Substitutions in a nanobody against a YheU family protein

The target is a YheU family protein from Cellvibrionales: MIQIPPHRLSDELLTALLEDFIAREGTDYGFEELTLQAKRQRLRRQVDRGDVVITFDPVTESCNLLSRQQFRQLADSP

The starting nanobody, numbered sequentially like the target, is: QVQLVESGGGLVQSGDSLRLSCTASGRSISTYNLGWYRQAPGKRRELVADINEGGTTWYADSVKGRFTISRDNTKDTVYLQMNSLKPEDTAVYYCNALRQPPAKFYWGKGTQVTVSS

The two are predicted to dock like this:
Amino acid sequence: MIQIPPHRLSDELLTALLEDFIAREGTDYGFEELTLQAKRQRLRRQVDRGDVVITFDPVTESCNLLSRQQFRQLADSP
Amino acid sequence: QVQLVESGGGLVQSGDSLRLSCTASGRSISTYNLGWYRQAPGKRRELVADINEGGTTWYADSVKGRFTISRDNTKDTVYLQMNSLKPEDTAVYYCNALRQPPAKFYWGKGTQVTVSS
Repeated sequence: MIQIPPHRLSDELLTALLEDFIAREGTDYGFEELTLQAKRQRLRRQVDRGDVVITFDPVTESCNLLSRQQFRQLADSP
Repeated sequence: QVQLVESGGGLVQSGDSLRLSCTASGRSISTYNLGWYRQAPGKRRELVADINEGGTTWYADSVKGRFTISRDNTKDTVYLQMNSLKPEDTAVYYCNALRQPPAKFYWGKGTQVTVSS
């Protein structure tokens, strides 16, 4: 797993990655609905402060978003 | 589709310089964010330097003042000038290109740099 620091991404590209992840999440929020914009803004703040990490997997050739905790667990398992 | 090919790696002594090149084929990279990652044995691949389409650069703290990234869009090539090399710089160096839009990442196969003390 390879970290892609957010500074490498234009605002346009980062937005597209966040939206693609939100769309793949498929989460049903039940009685509370969040707009795509609200979900994107929340996720963007998490990325900016380092709580969520953008990763690239060269085996699957795909990007993903992981919590900082999840990313540390991958680093501790070579 | 873009293919990236690195060159310029090798075995050098501490204090030496090397210049890495990465040439793209398949399409122009003038609008791409270009970067160099490296992976030392037993470590995760990590960003060393990048340069955006406008020429703005970024460097990891461990290489600031020693490494310089540059691009030549007319040759579809990105360079990494590595000066004052240290044994800690020993790694496989990977070229990376980021296409926008749509979001797409391209990686080279890597070139080995070995710095002996």

Every structure here is a prediction, and every effect on binding comes from a computed score rather than a measurement.

Q: With the starting design as the reference, what does G35->K in CDR1 do?

A: Predicted binding is reduced, and the reference stands. Binder G35 only grazes target R8, and the lysine variant cannot be placed reliably on the target. A long, positive side chain probably crowds and repels the arginine.

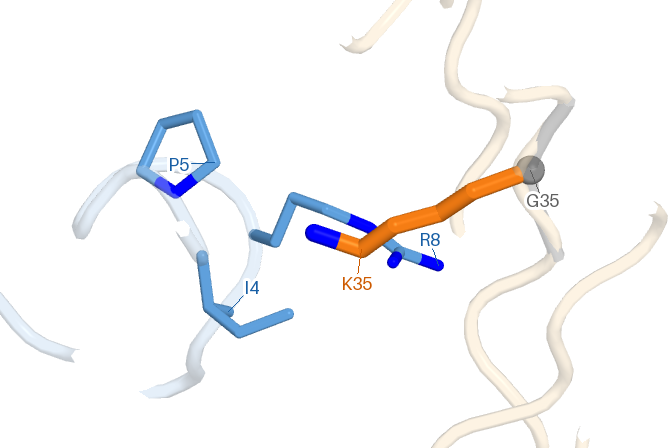
G35->K laid onto the reference pose, with the old residue gray, the new side chain orange and target I4, P5 and R8 blue. Only one of the repeated predictions is pictured each time, with dashes for its possible hydrogen bonds; the description keeps to bonds found in a majority of the models.

Q: How does D50->H in CDR2 compare with the reference?

A: It scores below the reference and is dropped. Binder D50 hydrogen-bonds to target H7 and rests against R8, whereas histidine yields no dependable model of the complex. A small, acidic side chain likely suits this basic patch better than a bulkier, mostly neutral ring.

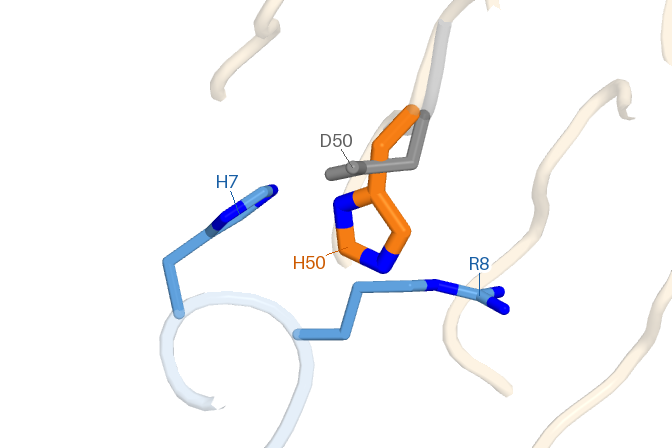
D50->H laid onto the reference pose, beside target H7 and R8.

Q: What follows from A103->M in CDR3?

A: Predicted binding is essentially unchanged, so alanine stays. Binder A103 lies against L13 in a target helix. Methionine keeps that contact and also reaches target C63, but the extra nonpolar contact brings no evident benefit.

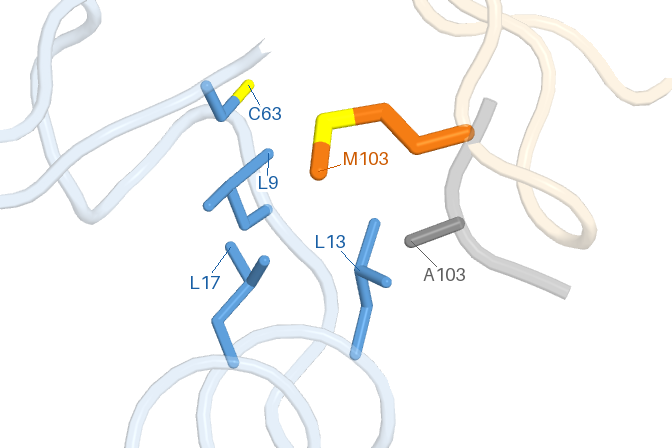
A103->M with target L9, L13, L17 and C63.

Q: How does N52->S in CDR2 fare?

A: It scores about level with the reference and is not kept. Neither asparagine nor serine makes a lasting contact with the target, which is probably why exchanging these polar residues matters so little.

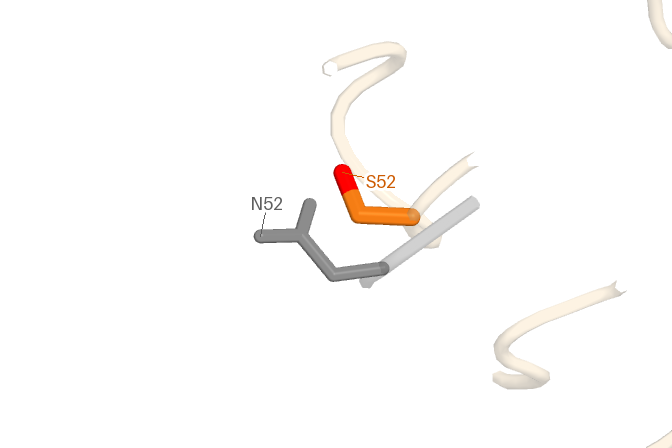
N52->S, with no target residue near enough to be drawn.

Q: What is the effect of F105->L in CDR3?

A: Computed binding holds about steady, and phenylalanine remains. Its ring sits against target I4, F56 and C63. Leucine loses C63 but keeps the other two, which seems to be enough hydrophobic contact in this design.

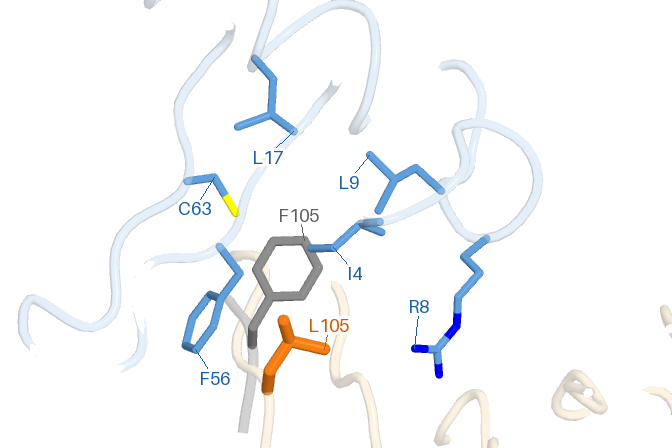
F105->L with target I4, R8, L9, L17, F56 and C63.

Q: This round tries P101->A in CDR3. What happens?

A: Computed binding goes up, and the variant becomes the reference. Neither residue touches the target consistently, and binder Q100 loses its contact with target L13, so the contacts do not explain the gain. Removing proline's backbone constraint may let the loop settle more favorably.

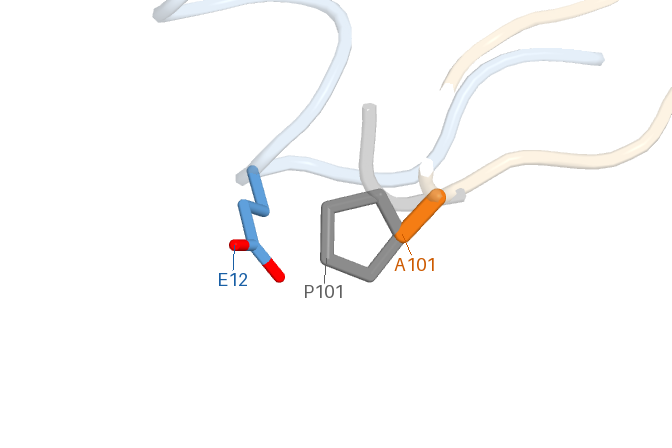
P101->A with target E12.

Q: With A101 in place, what does G35->A in CDR1 do?

A: Predicted affinity is higher, and the substitution is carried forward. Alanine, like glycine, only brushes target R8, so no new contact accounts for the result. A methyl group may steady the backbone or fill a small gap, without the bulk and charge of the lysine tried earlier.

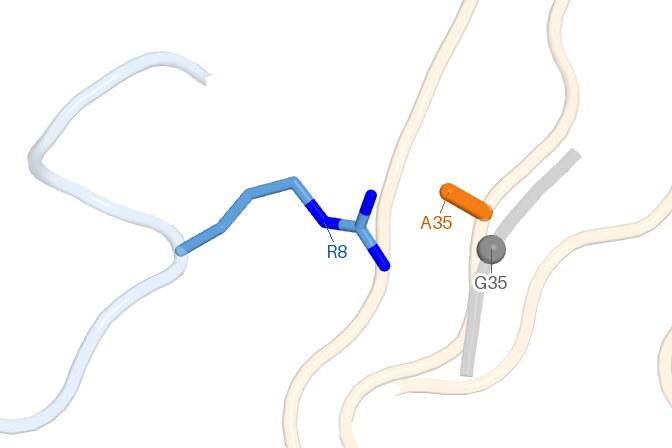
G35->A with target R8.

Q: The reference now carries G35->A + P101->A. How does L98->I in CDR3 compare?

A: It is superior by the score and becomes the reference. Leucine at this stage only skims target R8, L9 and L13, while isoleucine fits snugly against R8 and L9. The two are alike in size and hydrophobicity, so the gain plausibly comes from shape, as isoleucine branches closer to the backbone.

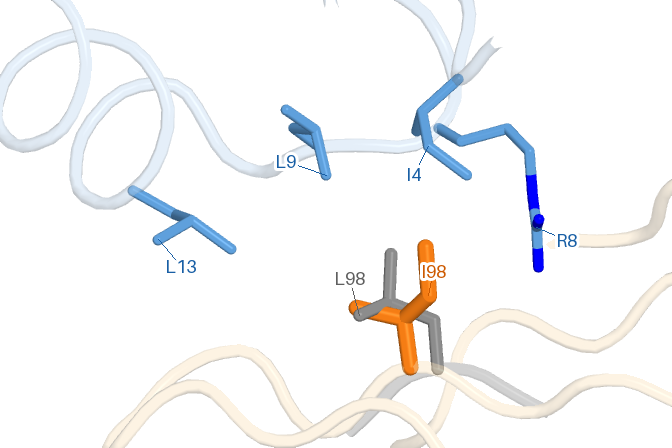
L98->I with target I4, R8, L9 and L13.

Q: What comes of A103->W in CDR3?

A: Computed binding goes down, so alanine is retained. Tryptophan keeps alanine's contact with target L13 and adds L17 and C63, so lost contacts are not the explanation. Since flexible methionine is tolerated in an earlier round, the large, rigid ring may fit only at the cost of strain.

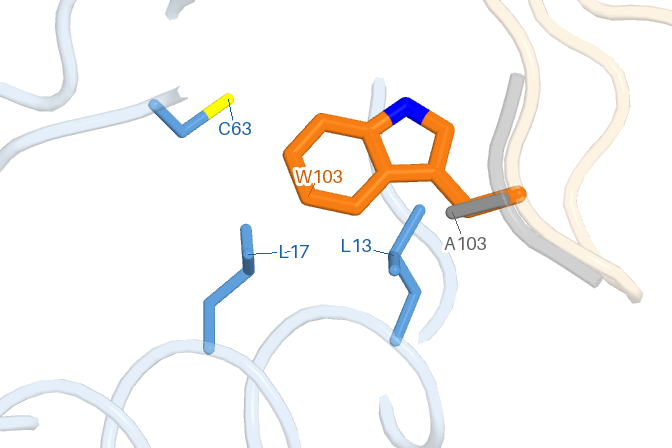
A103->W with target L13, L17 and C63.

Q: Where does W58->Y in CDR2 leave the design?

A: Predicted affinity is about the same, and the reference keeps tryptophan. Either ring leans on target H7, suggesting that the smaller aromatic can do the same job. Binder L47 loses its contact with target R8 at no apparent cost.

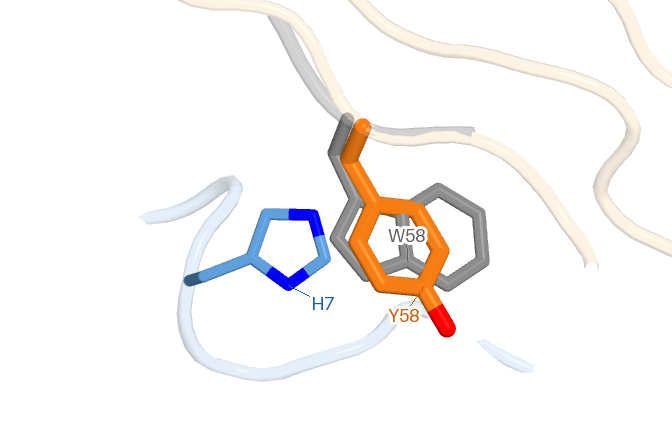
W58->Y with target H7.

Q: How does the design respond to D50->Y in CDR2?

A: It scores far below the reference, and the substitution is discarded. Aspartate hydrogen-bonds to target H7 and nestles against both H7 and R8, while the tyrosine variant has no trustworthy bound arrangement. As with histidine, the likely trouble is a ring replacing a compact negative charge beside the arginine.

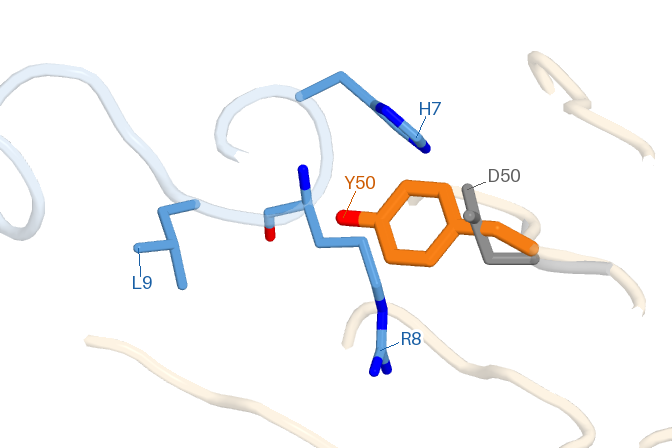
D50->Y laid onto the reference pose, beside target H7, R8 and L9.

Q: What does N33->H in CDR1 do to the prediction?

A: Predicted binding is effectively unchanged, and asparagine stays. Binder N33 already touches target R8 and hydrogen-bonds to it. Histidine does both and adds a hydrogen bond through its own backbone, showing that an extra modelled bond need not raise the score.

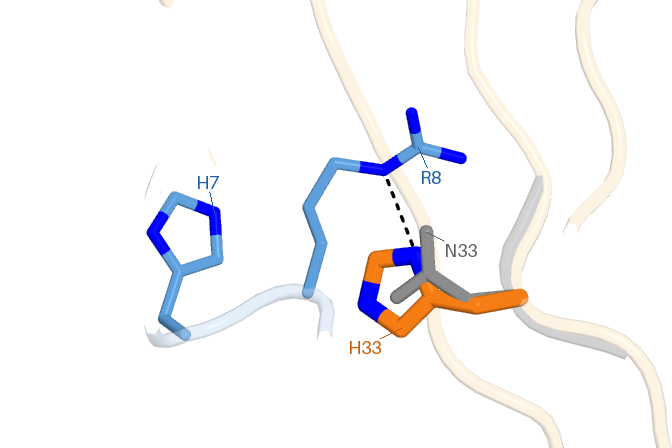
N33->H with target H7 and R8.

Q: This round tries Q100->N in CDR3. What is the result?

A: Predicted affinity is lower, so glutamine is kept. It hydrogen-bonds to the target backbone at R8 and S10 and to the S10 side chain, and lies against L9 and S10. Asparagine holds only the S10 interactions, probably because it is one carbon shorter. Binder N33 gains a hydrogen bond from its backbone to target R8, which evidently does not compensate.

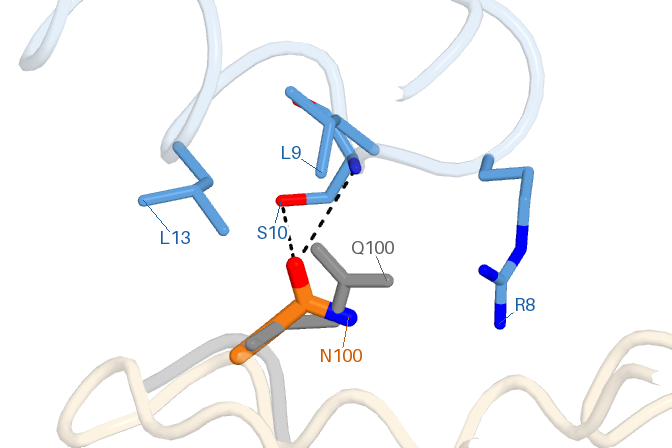
Q100->N with target R8, L9, S10 and L13.

Q: How does F105->N in CDR3 turn out?

A: It is inferior by the score and is set aside. Phenylalanine covers target I4, F56 and C63, whereas asparagine scarcely reaches I4 and F56. The salt bridge between binder K104 and target E61 also disappears. A small polar amide seems a poor match for this hydrophobic patch.

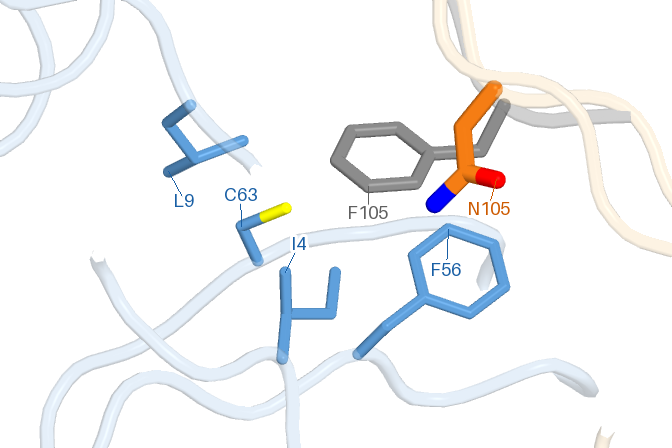
F105->N with target I4, L9, F56 and C63.

Q: What happens with N96->E in CDR3?

A: Predicted binding is reduced, leaving the reference as it is. Asparagine's hydrogen bond to target R8 becomes a salt bridge, and binder F105 gains contact with target L9. Both look favorable, so the contacts leave the loss unexplained. Burying a longer, charged side chain may cost more than the salt bridge returns.

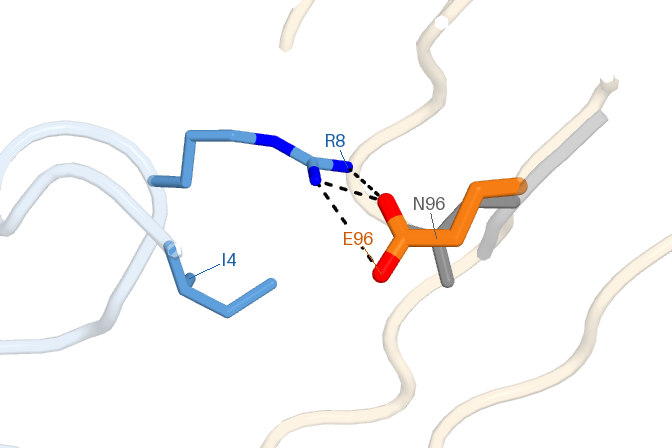
N96->E with target I4 and R8.

Q: How does I98->G in CDR3 compare with the reference?

A: Predicted affinity is much lower, and isoleucine is retained. Binder I98 presses against target R8 and L9, but with glycine the model finds no convincing placement for the nanobody. Removing the side chain probably leaves a gap in the interface and may also make the loop too flexible.

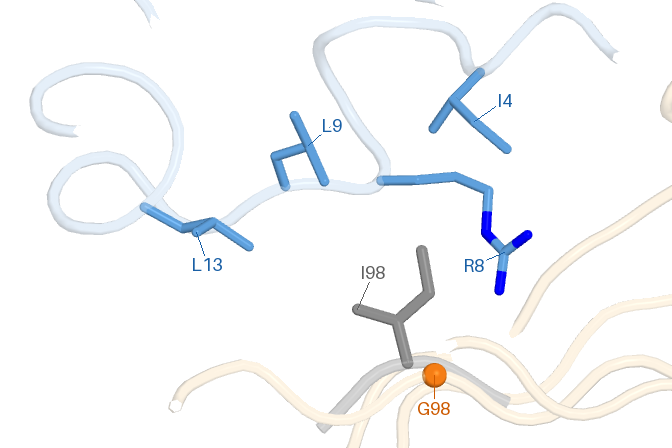
I98->G laid onto the reference pose, beside target I4, R8, L9 and L13.

Q: What does F105->L in CDR3 do now that the reference carries G35->A + L98->I + P101->A?

A: Computed binding goes down, and phenylalanine stays. Of the ring's target partners I4, F56 and C63, leucine now keeps only F56. In the starting design, where this substitution is neutral, it also holds I4. The intervening substitutions may have shifted the loop so that the larger side chain matters more.

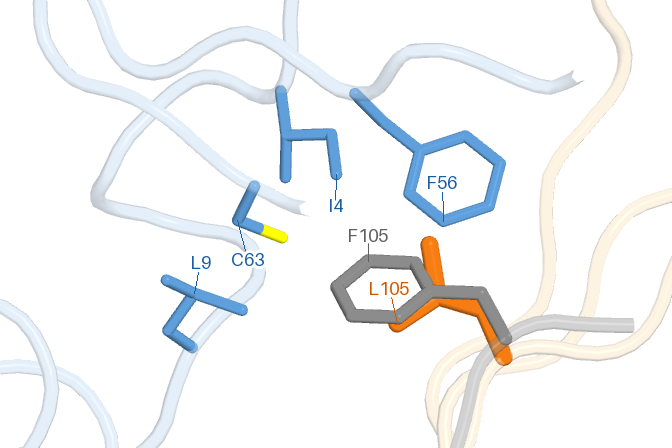
F105->L with target I4, L9, F56 and C63.

The best design overall carries G35->A + L98->I + P101->A. It scores far above the starting nanobody, and its interface is predicted with moderate confidence.

Its sequence is: QVQLVESGGGLVQSGDSLRLSCTASGRSISTYNLAWYRQAPGKRRELVADINEGGTTWYADSVKGRFTISRDNTKDTVYLQMNSLKPEDTAVYYCNAIRQAPAKFYWGKGTQVTVSS

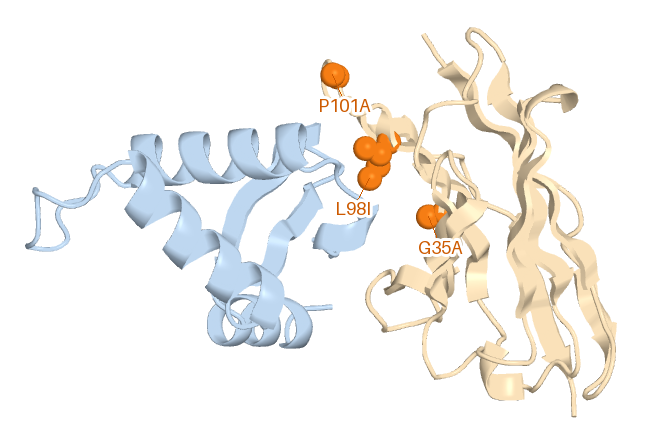
The whole final complex, with the target pale blue, the binder pale orange and the side chains from G35->A + L98->I + P101->A as orange spheres.

The predictions favor a binder that surrounds target R8 with well-fitted side chains. Binder N33, Y37 and N96 hydrogen-bond to this arginine, while L47, D50 and I98 lie against it. Aspartate is preferred at binder position 50, where it also hydrogen-bonds to target H7. Of the residues tried, small alanine scores best at 35, branched isoleucine at 98, and glutamine, long enough to reach the target backbone at both R8 and S10, at 100. Alanine outscores proline at 101, though neither has a steady target partner.

The modelled interface also has a hydrophobic side. Binder F105 covers target I4, F56 and C63, and its aromatic ring is the favored choice in the best design. Framework residues Y37, R44, R45 and W107 together contact target I2, F56, F71 and A75, and binder K104 pairs with target E61, although no round tests these positions. The score tolerates histidine at binder position 33, serine at 52, tyrosine at 58 and methionine at 103 in the designs where they are tried.

By the same predictions, the binder should avoid lysine at 35, histidine or tyrosine at 50, glutamate at 96, glycine at 98, the shorter amide at 100, tryptophan at 103, and asparagine or, in the best design, leucine at 105. Tyrosine at 50 and glycine at 98 cost the most. Added contacts alone do not reliably raise computed binding to this target, and side chains of fitting size and shape around its R8 appear to matter more.